Researcher: A phenylalanine stands out among the many charged side chains at this mostly helical site on a DUF465 domain-containing protein from Sphingomonadales. The binder is an antibody Fv, numbered sequentially along each chain.

Target: MSELGHDLHALFPAQREILHALKLESAHYRFLADRHHELAQQISRIEGGLDAASDDRLEDLKKQRLTLLDEVAEMIADRQDV

Starting binder: VH: QVELVQSGAEVKKPGESLKISCKGSGYNFAKSSIGWVRQAPGKGLEWMGIIYPRYSFIRYSPSFQGQVTISADKSISTAYLQWSSLKASDTAMYYCARRTTHPRPGAFGYWGQGTLVTVSS VL: DIALTQPASVSGSPGQSITISCTGTSSDVIRLDLVSWYQQHPGKAPKLMIYEVSKRPSGVSNRFSGSKSGNTASLTISGLQAEDEADYYCSSSADPFQPGVFGGGTKLTVL

Folding the sequences together gives this model.
């Protein structure tokens, strides 16, 4: 069970107010939050042995997740500077 | 000030290789995606692909997969678009564009001036 | 597979309002709440006019507005002026890691 962005709140616990504001204000943030949830689930299933994937596929999924987390961090930082 | 400066126009023959560049300044180059766009003469805009330089994470639009190579060199804040063997149908204007995280999240708010590539015998 | 359909051309007289449509294949596949609009004058790079459906970057006139309804996003230009004559493209994506797609473009003629 998940609510949009709940796993991002766990990764950025000190910035939950900022994440809440982004959820309300930005369709792009909501897009990132949806995709992070899906990526985290895919990676978890592969690492837990529920789904098969090559090492290259798993690495690619992890790079996608890291790229997305960098973008979320940048959106957080932008709001902290204002 | 954010700026994307592309390499100059190119006139090439079919079969030749080519690498064109897009140098970014005024922002953290490694942490911002750069997309490449093609516009054939008199035609519309087409996304070719995107790179996130920090992790060298690359995605191509389906019609360009295997047709070009996208890369970046973070040390000189430069993205590249490269052909191993040009075709006449590669004649087009090529733009680079930066995907922003603020104030325009997810949009391409900054564009290079374009690089005209002409491929003819 | 994913397409954004725009009319090939629209026209209007100075001072009038015009609307350019951008229709997707399905709201389940492409994010119409992420639609951006770009203006392109001949020989120039595209310029971002609207992002996230209806938001304007600073420096873009409030004569430009965006909206969506169902599977169609729209760009509206009010108080049409000669310099608005250009090509207009919508763009969006189904996946934040993809570059996205452009609509086919719409040529705006100011009569």
């Amino acid at each position: 069970m998940s609510e949009l962005g709940h796993d991002l709140h766990a990764l950025f616990p000190a910035q939950r107010e900022i994440l809440h504001a982004l959820k309300l204000e930005s369709a792009h943030y909501r897009f990132l939050a949806d995709r992070h949830h899906e990526l985290a689930q895919q990676i978890s299933r592969i690492e837990g042995g529920l789904d098969a994937a090559s090492d290259d596929r798993l690495e690619d999924l992890k790079k996608q997740r890291l790229t997305l987390l960098d973008e979320v961090a940048e959106m957080i930082a932008d709001r902290q500077d204002v | 000030q954010v700026e994307l400066v592309q390499s100059g126009a190119e006139v090439k023959k079919p079969g030749e290789s080519l690498k064109i560049s897009c140098k970014g300044s005024g922002y953290n180059f490694a942490k911002s995606s750069i997309g490449w766009v093609r516009q054939a003469p008199g035609k519309g805009l087409e996304w070719m692909g995107i790179i996130y330089p920090r992790y060298s994470f690359i995605r191509y639009s389906p019609s360009f997969q295997g047709q070009v190579t996208i890369s970046a060199d973070k040390s000189i804040s430069t993205a590249y678009l490269q052909w191993s063997s040009l075709k006449a149908s590669d004649t087009a204007m090529y733009y680079c564009a930066r995907r922003t995280t603020h104030p325009r999240p997810g949009a391409f708010g900054y564009w290079g001036q374009g690089t005209l590539v002409t491929v003819s015998s | 597979d994913i397409a954004l359909t725009q009319p090939a051309s629209v026209s209007g007289s100075p001072g009038q309002s015009i609307t350019i449509s951008c229709t997707g294949t399905s709201s389940d596949v492409i994010r119409l709440d992420l639609v951006s609009w770009y203006q392109q004058h001949p020989g120039k790079a595209p310029k971002l006019m609207i992002y996230e459906v209806s938001k304007r970057p600073s420096g873009v006139s409030n004569r430009f507005s965006g909206s969506k309804s169902g599977n169609t996003a729209s760009l509206t230009i009010s108080g049409l002026q000669a310099e608005d004559e250009a090509d207009y493209y919508c763009s969006s994506s189904a996946d934040p890691f993809q570059p996205g797609v452009f609509g086919g473009g719409t040529k705006l003629t100011v009569l």

Modeller: The structures and outcomes are all computed, so experiments might disagree. Each variant is compared with the template, the best design so far.

Researcher: Light Pro96 rests against target Phe31, Leu32 and Arg35. What affinity change is expected with aspartate in its place?

Modeller: A large decrease. The aspartate cannot be placed reliably, but it probably brings charge into a greasy patch while freeing a loop that proline stiffens.

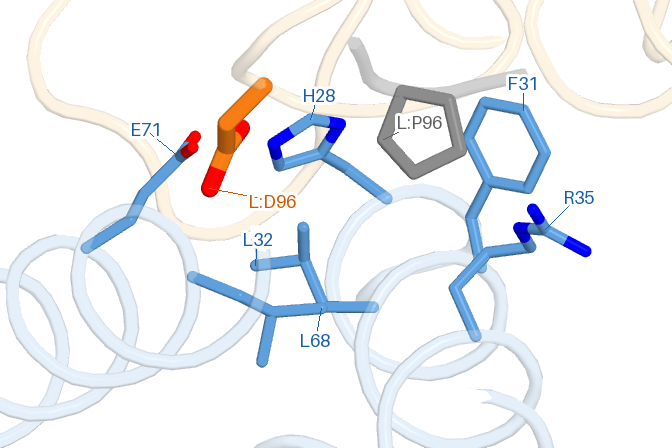
Aspartate (orange) in place of light Pro96 (gray), overlaid on the earlier pose, with target residues including Phe31, Leu32 and Arg35 in blue. These views use one predicted model apiece and draw its polar contacts as dashes; a bond that most other predictions lack is treated as absent in the text.

Researcher: Heavy Phe57 touches target Gln64. How is leucine in its place expected to bind?

Modeller: Likely better, and this becomes the template. Leucine reaches target Lys63 as well as Gln64, while heavy Tyr55 gains target Lys63 and light Pro96 gains target Leu68. The smaller side chain may let the helix settle closer.

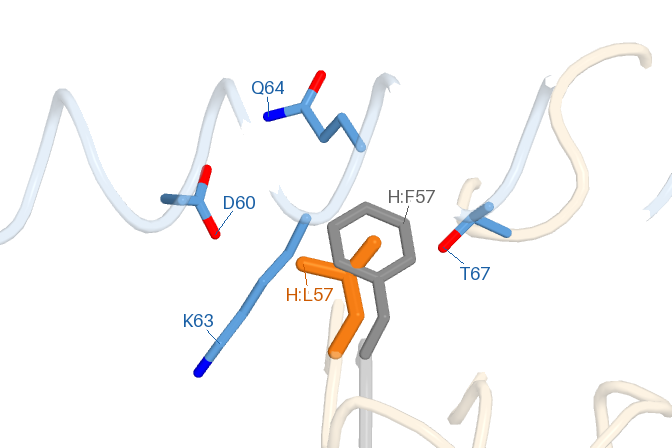
Leucine in place of heavy Phe57, with target Asp60, Lys63, Gln64 and Thr67.

Researcher: Imagine leucine in place of light Phe97, which lies against target Gln64, Thr67 and Leu68. How would affinity compare?

Modeller: It is predicted to be higher, so this mutation is also kept. Leucine touches the same residues, which leaves the gain unexplained, though a branched chain may fit more comfortably than a ring.

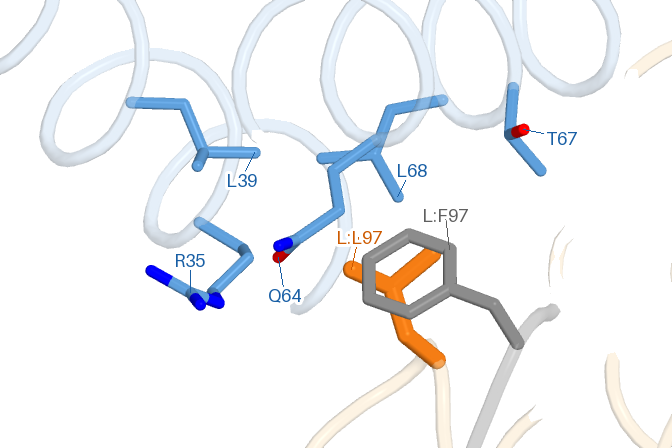
Leucine in place of light Phe97, with target Gln64, Thr67 and Leu68.

Researcher: Heavy Pro105 sits against target His28 and Met75. What change is expected with arginine in its place?

Modeller: A large drop in affinity. Arginine only grazes target Ser26 and His28 and loses Met75. A long, charged chain seems a poor substitute for the compact ring.

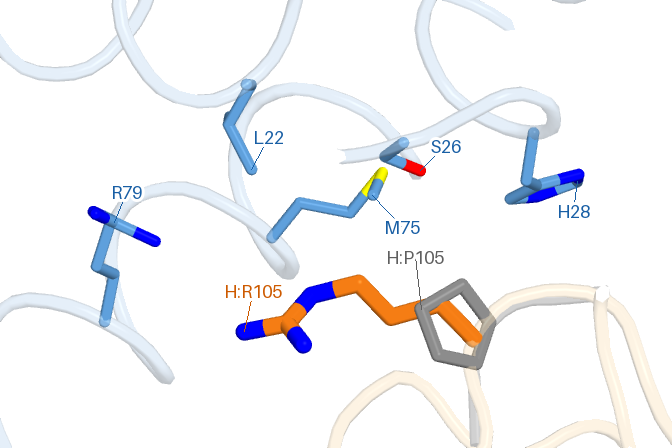
Arginine in place of heavy Pro105, with target Ser26, His28 and Met75.

Researcher: Take methionine in place of heavy Tyr55 with tryptophan in place of light Leu97. The tyrosine covers target Lys63, Leu66, Thr67 and Asp70, hydrogen bonding to the last; the leucine meets target Gln64, Thr67 and Leu68. What is predicted?

Modeller: Likely impaired binding. Methionine keeps only Lys63 and Leu66, while tryptophan retains leucine's partners. The lost hydrogen bond, the added bulk or both could be responsible.

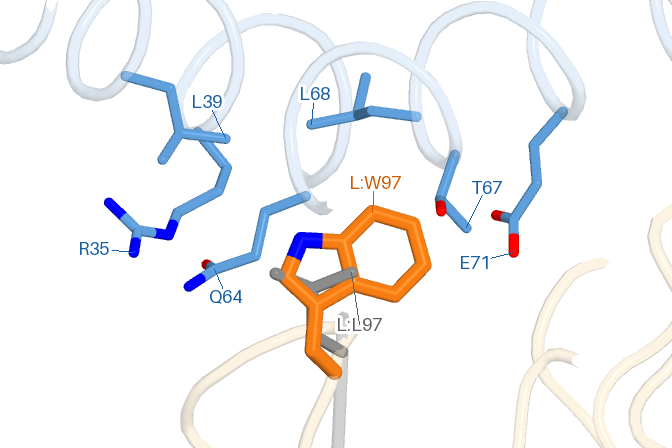
Tryptophan in place of light Leu97, with target Gln64, Thr67 and Leu68.

Researcher: Imagine glutamine in place of light Pro96 and threonine in place of light Leu97. The original pair spans target Phe31, Leu32, Arg35, Gln64, Thr67 and Leu68. How would that compare?

Modeller: Predicted affinity is far lower. Glutamine finds no lasting partner, threonine just brushes Leu68, and light Glu52 stops packing against target Ser26. This patch appears to prefer nonpolar side chains, although the mutations' effects cannot be separated.

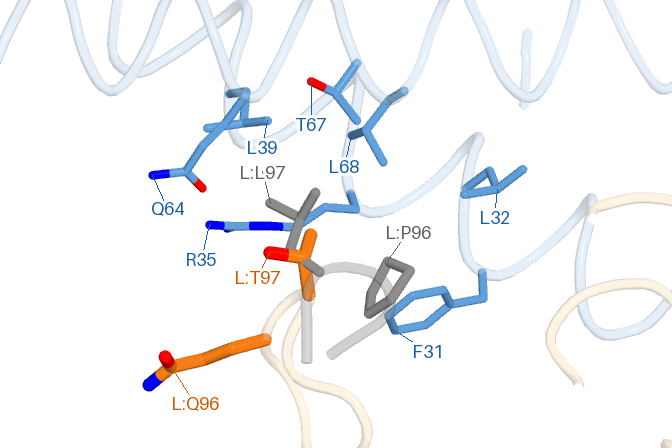
Glutamine and threonine in place of light Pro96 and Leu97, with target Phe31, Arg35 and Leu68.

Researcher: Light Glu52 hydrogen bonds to target Ser26 and the backbone of Ala27 and His28. What change is expected with phenylalanine in its place?

Modeller: A decrease in affinity. The ring makes no stable contact, and light Asp33, Leu34 and Lys55 lose target Ala27, Phe31 and Glu25 respectively. The carboxylate probably anchors this edge by accepting hydrogen bonds where the target's loop enters a helix.

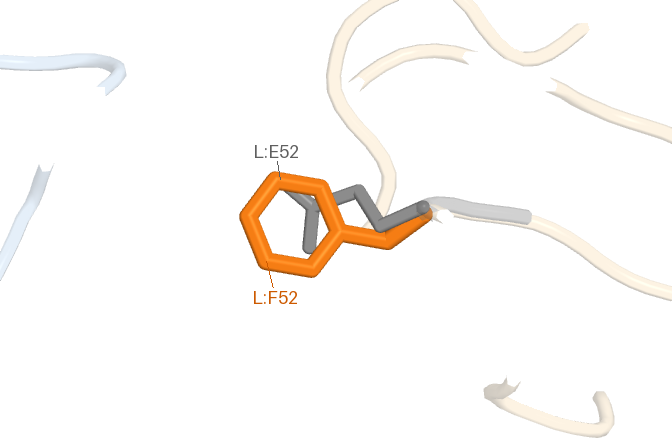
Phenylalanine in place of light Glu52, with the old binder overlaid on the new pose and no target residue near enough to draw.

Researcher: Heavy His102 touches target Asp78 and hydrogen bonds to it. How is tyrosine in its place expected to bind?

Modeller: Likely worse. Tyrosine still touches Asp78 but without the bond, perhaps because its hydroxyl reaches too far. Among other shifts, light Pro96 loses target Arg35.

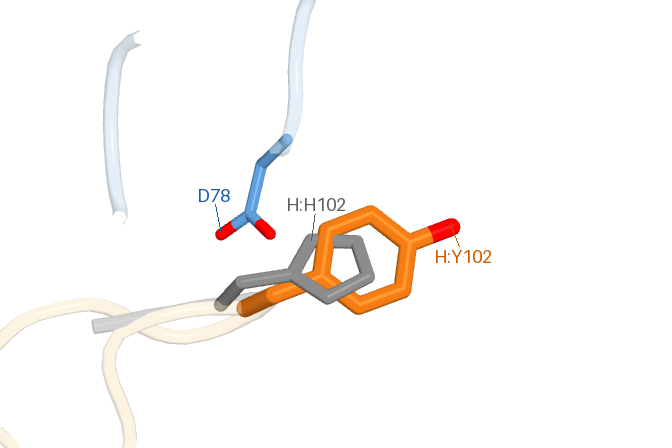
Tyrosine in place of heavy His102, with target Asp78.

Researcher: Imagine phenylalanine in place of light Leu34, which contacts target Ala27, His28 and Phe31, plus leucine in place of light Glu52, which bonds to target Ser26 through His28. How would affinity compare?

Modeller: It is modelled as lower. Phenylalanine keeps that position's partners, but the new leucine holds nothing steadily, and light Asp33 and Lys55 again lose contacts. That resemblance suggests the missing glutamate matters, without isolating it.

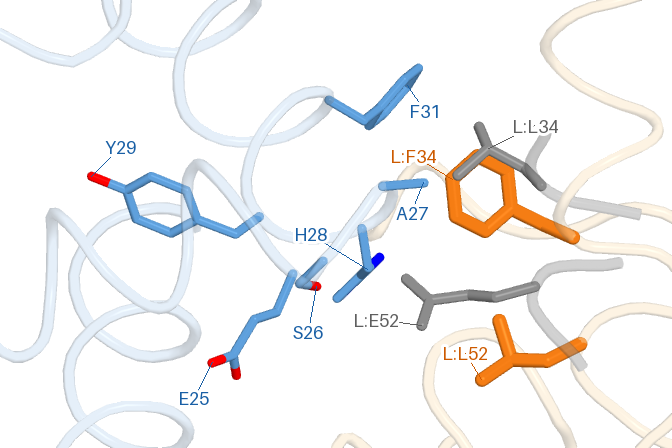
Phenylalanine and leucine in place of light Leu34 and Glu52, with target Ser26, Ala27, His28 and Phe31.

Researcher: What change is expected with glutamine in place of heavy Arg59 and tyrosine in place of heavy Arg104? The first arginine forms a salt bridge with target Asp60 and touches Gln64; the second has no regular target partner.

Modeller: An increase in affinity, and both mutations join the template. Glutamine only skims Gln64, tyrosine makes no lasting contact, and heavy Arg99 loses its salt bridge to target Glu71. These contacts do not explain the gain, and neither mutation can be credited alone.

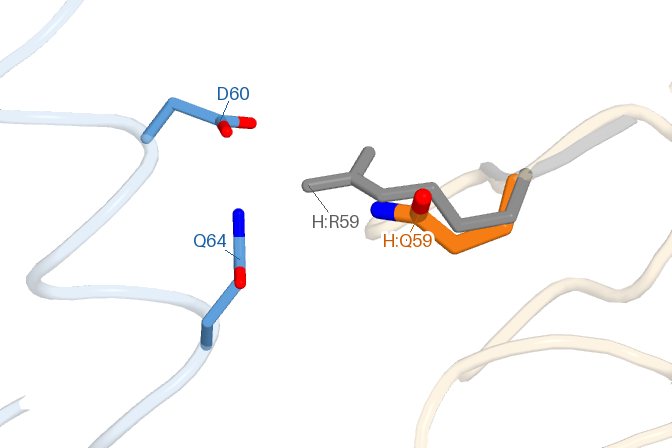
Glutamine in place of heavy Arg59, with target Asp60 and Gln64.

Researcher: What is predicted for tyrosine in place of heavy His102, now simply touching target Asp78, with arginine in place of heavy Pro105, which meets target His28 and Met75?

Modeller: Binding is likely much impaired. Tyrosine keeps Asp78 and arginine only Met75, while the light chain loses contacts, including its Arg31 salt bridge to target Asp34. Given its effect alone, the new arginine is the likelier cause.

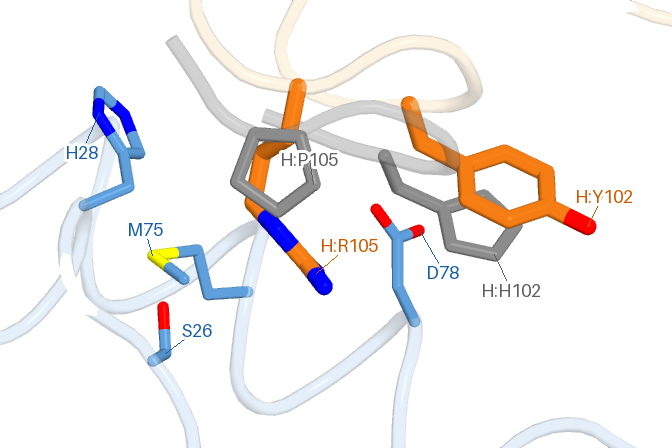
Tyrosine and arginine in place of heavy His102 and Pro105, with target His28, Met75 and Asp78.

Researcher: Imagine only histidine in place of heavy Pro105, beside target His28 and Met75. How would that compare?

Modeller: Predicted affinity is roughly unchanged, so the template stays. Histidine loses Met75 but lies against His28 and adds a backbone hydrogen bond with it. New heavy chain bonds to target Glu71 may help offset light Glu52 losing target Ser26.

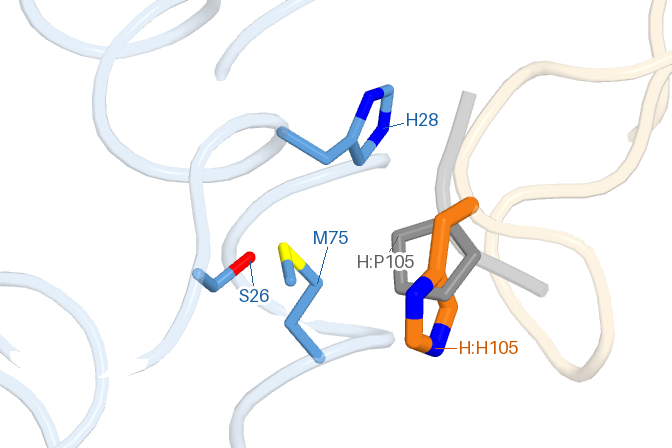
Histidine in place of heavy Pro105, with target Ser26, His28 and Met75.

Researcher: On this template, what affinity change is expected from just tyrosine in place of heavy His102, which touches target Asp78?

Modeller: None to speak of, and histidine stays. Tyrosine makes the same contact. Here histidine has no hydrogen bond to lose, which may be why the mutation costs less than before.

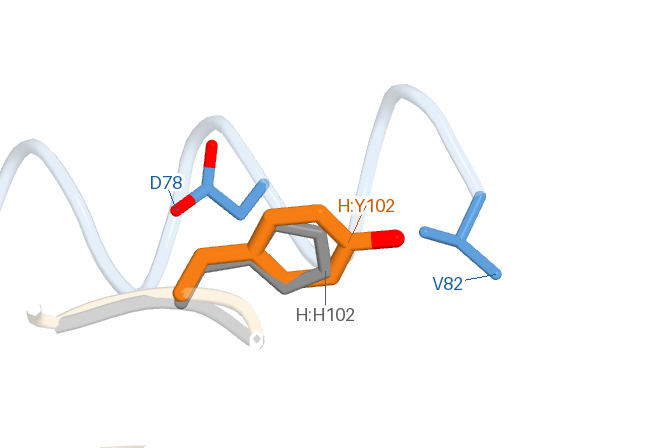
Tyrosine in place of heavy His102, with target Asp78 and Val82.

Researcher: And how is this template expected to bind with just arginine in place of heavy Pro105, the neighbour of target His28 and Met75?

Modeller: Likely far worse. Arginine keeps both contacts and even forms a salt bridge with target Asp78, but light Arg31 and Leu34 leave target Phe31, and the bridge to target Asp34 breaks. Accommodating arginine seems to unseat the light chain.

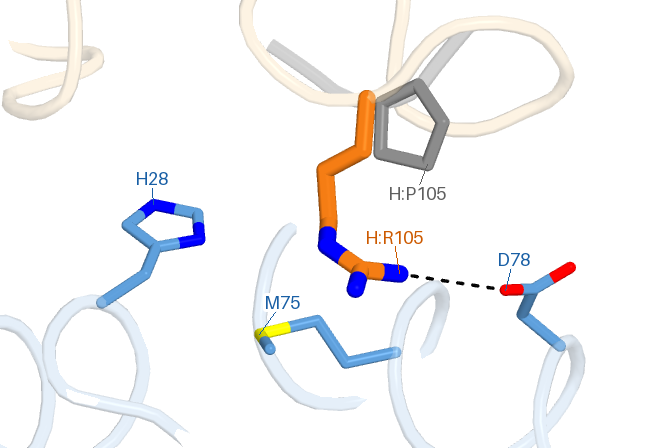
Arginine in place of heavy Pro105, the old binder overlaid on the new pose, with target His28, Met75 and Asp78.

Researcher: Imagine only phenylalanine in place of light Leu34, which covers target Ala27, His28 and Phe31. How would affinity compare?

Modeller: It is computed to be comparable, and leucine stays. The ring keeps His28 and Phe31 but loses Ala27. This tolerance further implicates the loss of light Glu52 in the earlier pair.

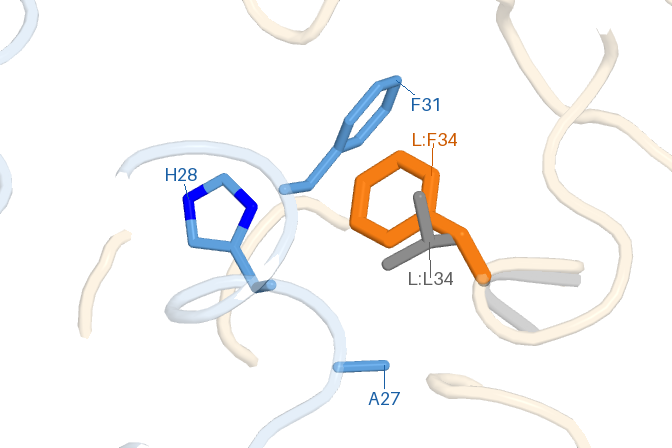
Phenylalanine in place of light Leu34, with target Ala27, His28 and Phe31.

Researcher: Heavy Tyr52 lies over target Thr67 and Asp70, hydrogen bonding to the latter. What change is expected with asparagine in its place?

Modeller: A decrease in affinity. Asparagine keeps Thr67 but seems too short to reach Asp70, and heavy Leu57 loses its own contact with target Thr67.

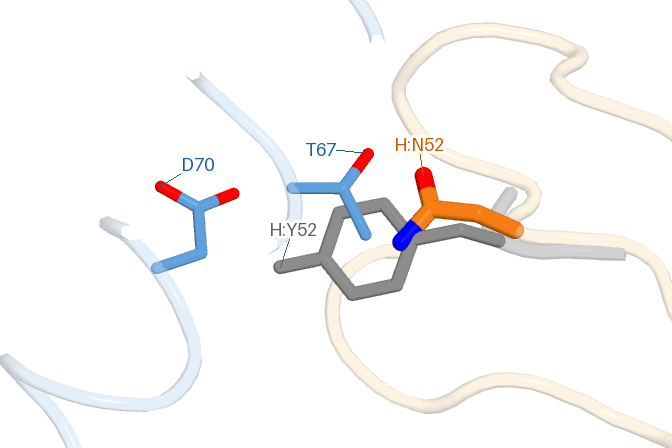
Asparagine in place of heavy Tyr52, with target Thr67 and Asp70.

Researcher: Light Asp95 forms a salt bridge with target Arg35. How is asparagine in its place expected to bind?

Modeller: Likely about as well, so the template stands. Asparagine only brushes target Phe31 and Arg35. The bridge apparently adds little, perhaps because water competes for both charges.

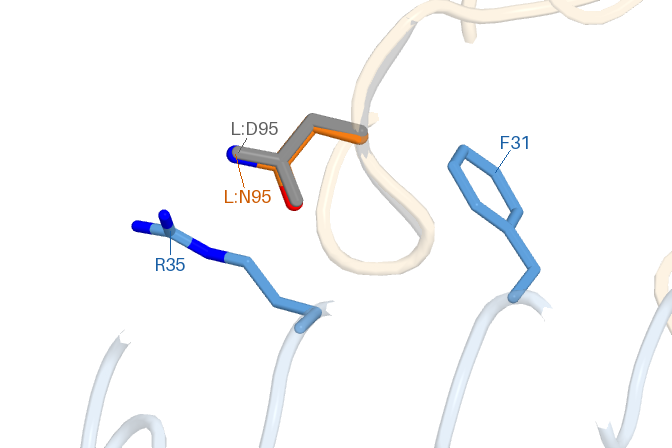
Asparagine in place of light Asp95, with target Phe31 and Arg35.

Researcher: Which design is best overall?

Modeller: The one carrying heavy Leu57, Gln59 and Tyr104 with light Leu97. It is predicted to bind far better than the start, and its interface is modelled with confidence.

Final binder: VH: QVELVQSGAEVKKPGESLKISCKGSGYNFAKSSIGWVRQAPGKGLEWMGIIYPRYSLIQYSPSFQGQVTISADKSISTAYLQWSSLKASDTAMYYCARRTTHPYPGAFGYWGQGTLVTVSS VL: DIALTQPASVSGSPGQSITISCTGTSSDVIRLDLVSWYQQHPGKAPKLMIYEVSKRPSGVSNRFSGSKSGNTASLTISGLQAEDEADYYCSSSADPLQPGVFGGGTKLTVL

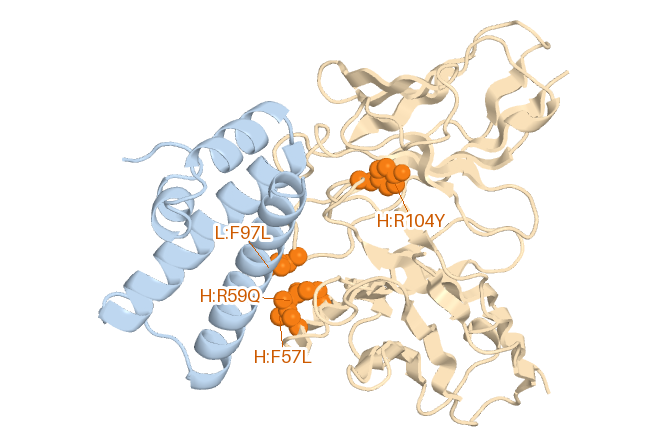
The final complex, with the target pale blue, the binder pale orange and side chains differing from the start as orange spheres.

Researcher: What does this target want from a binder?

Modeller: The predictions favor compact nonpolar side chains against its helices: light Pro96 at target Phe31 and Leu32, and leucine over phenylalanine at heavy 57 and light 97, near target Gln64 and Thr67. They also favor hydrogen bonds from heavy Tyr52 and Tyr55 to target Asp70, and between light Glu52 and target Ser26 through His28. Heavy Gln59 and Tyr104 are supported only as a pair.

They tolerate phenylalanine at light 34, asparagine at light 95 and histidine at heavy 105, while histidine remains the safer choice at heavy 102. They argue against aspartate at light 96, hydrophobic replacements for light Glu52, and arginine at heavy 105, even when it offers a new salt bridge.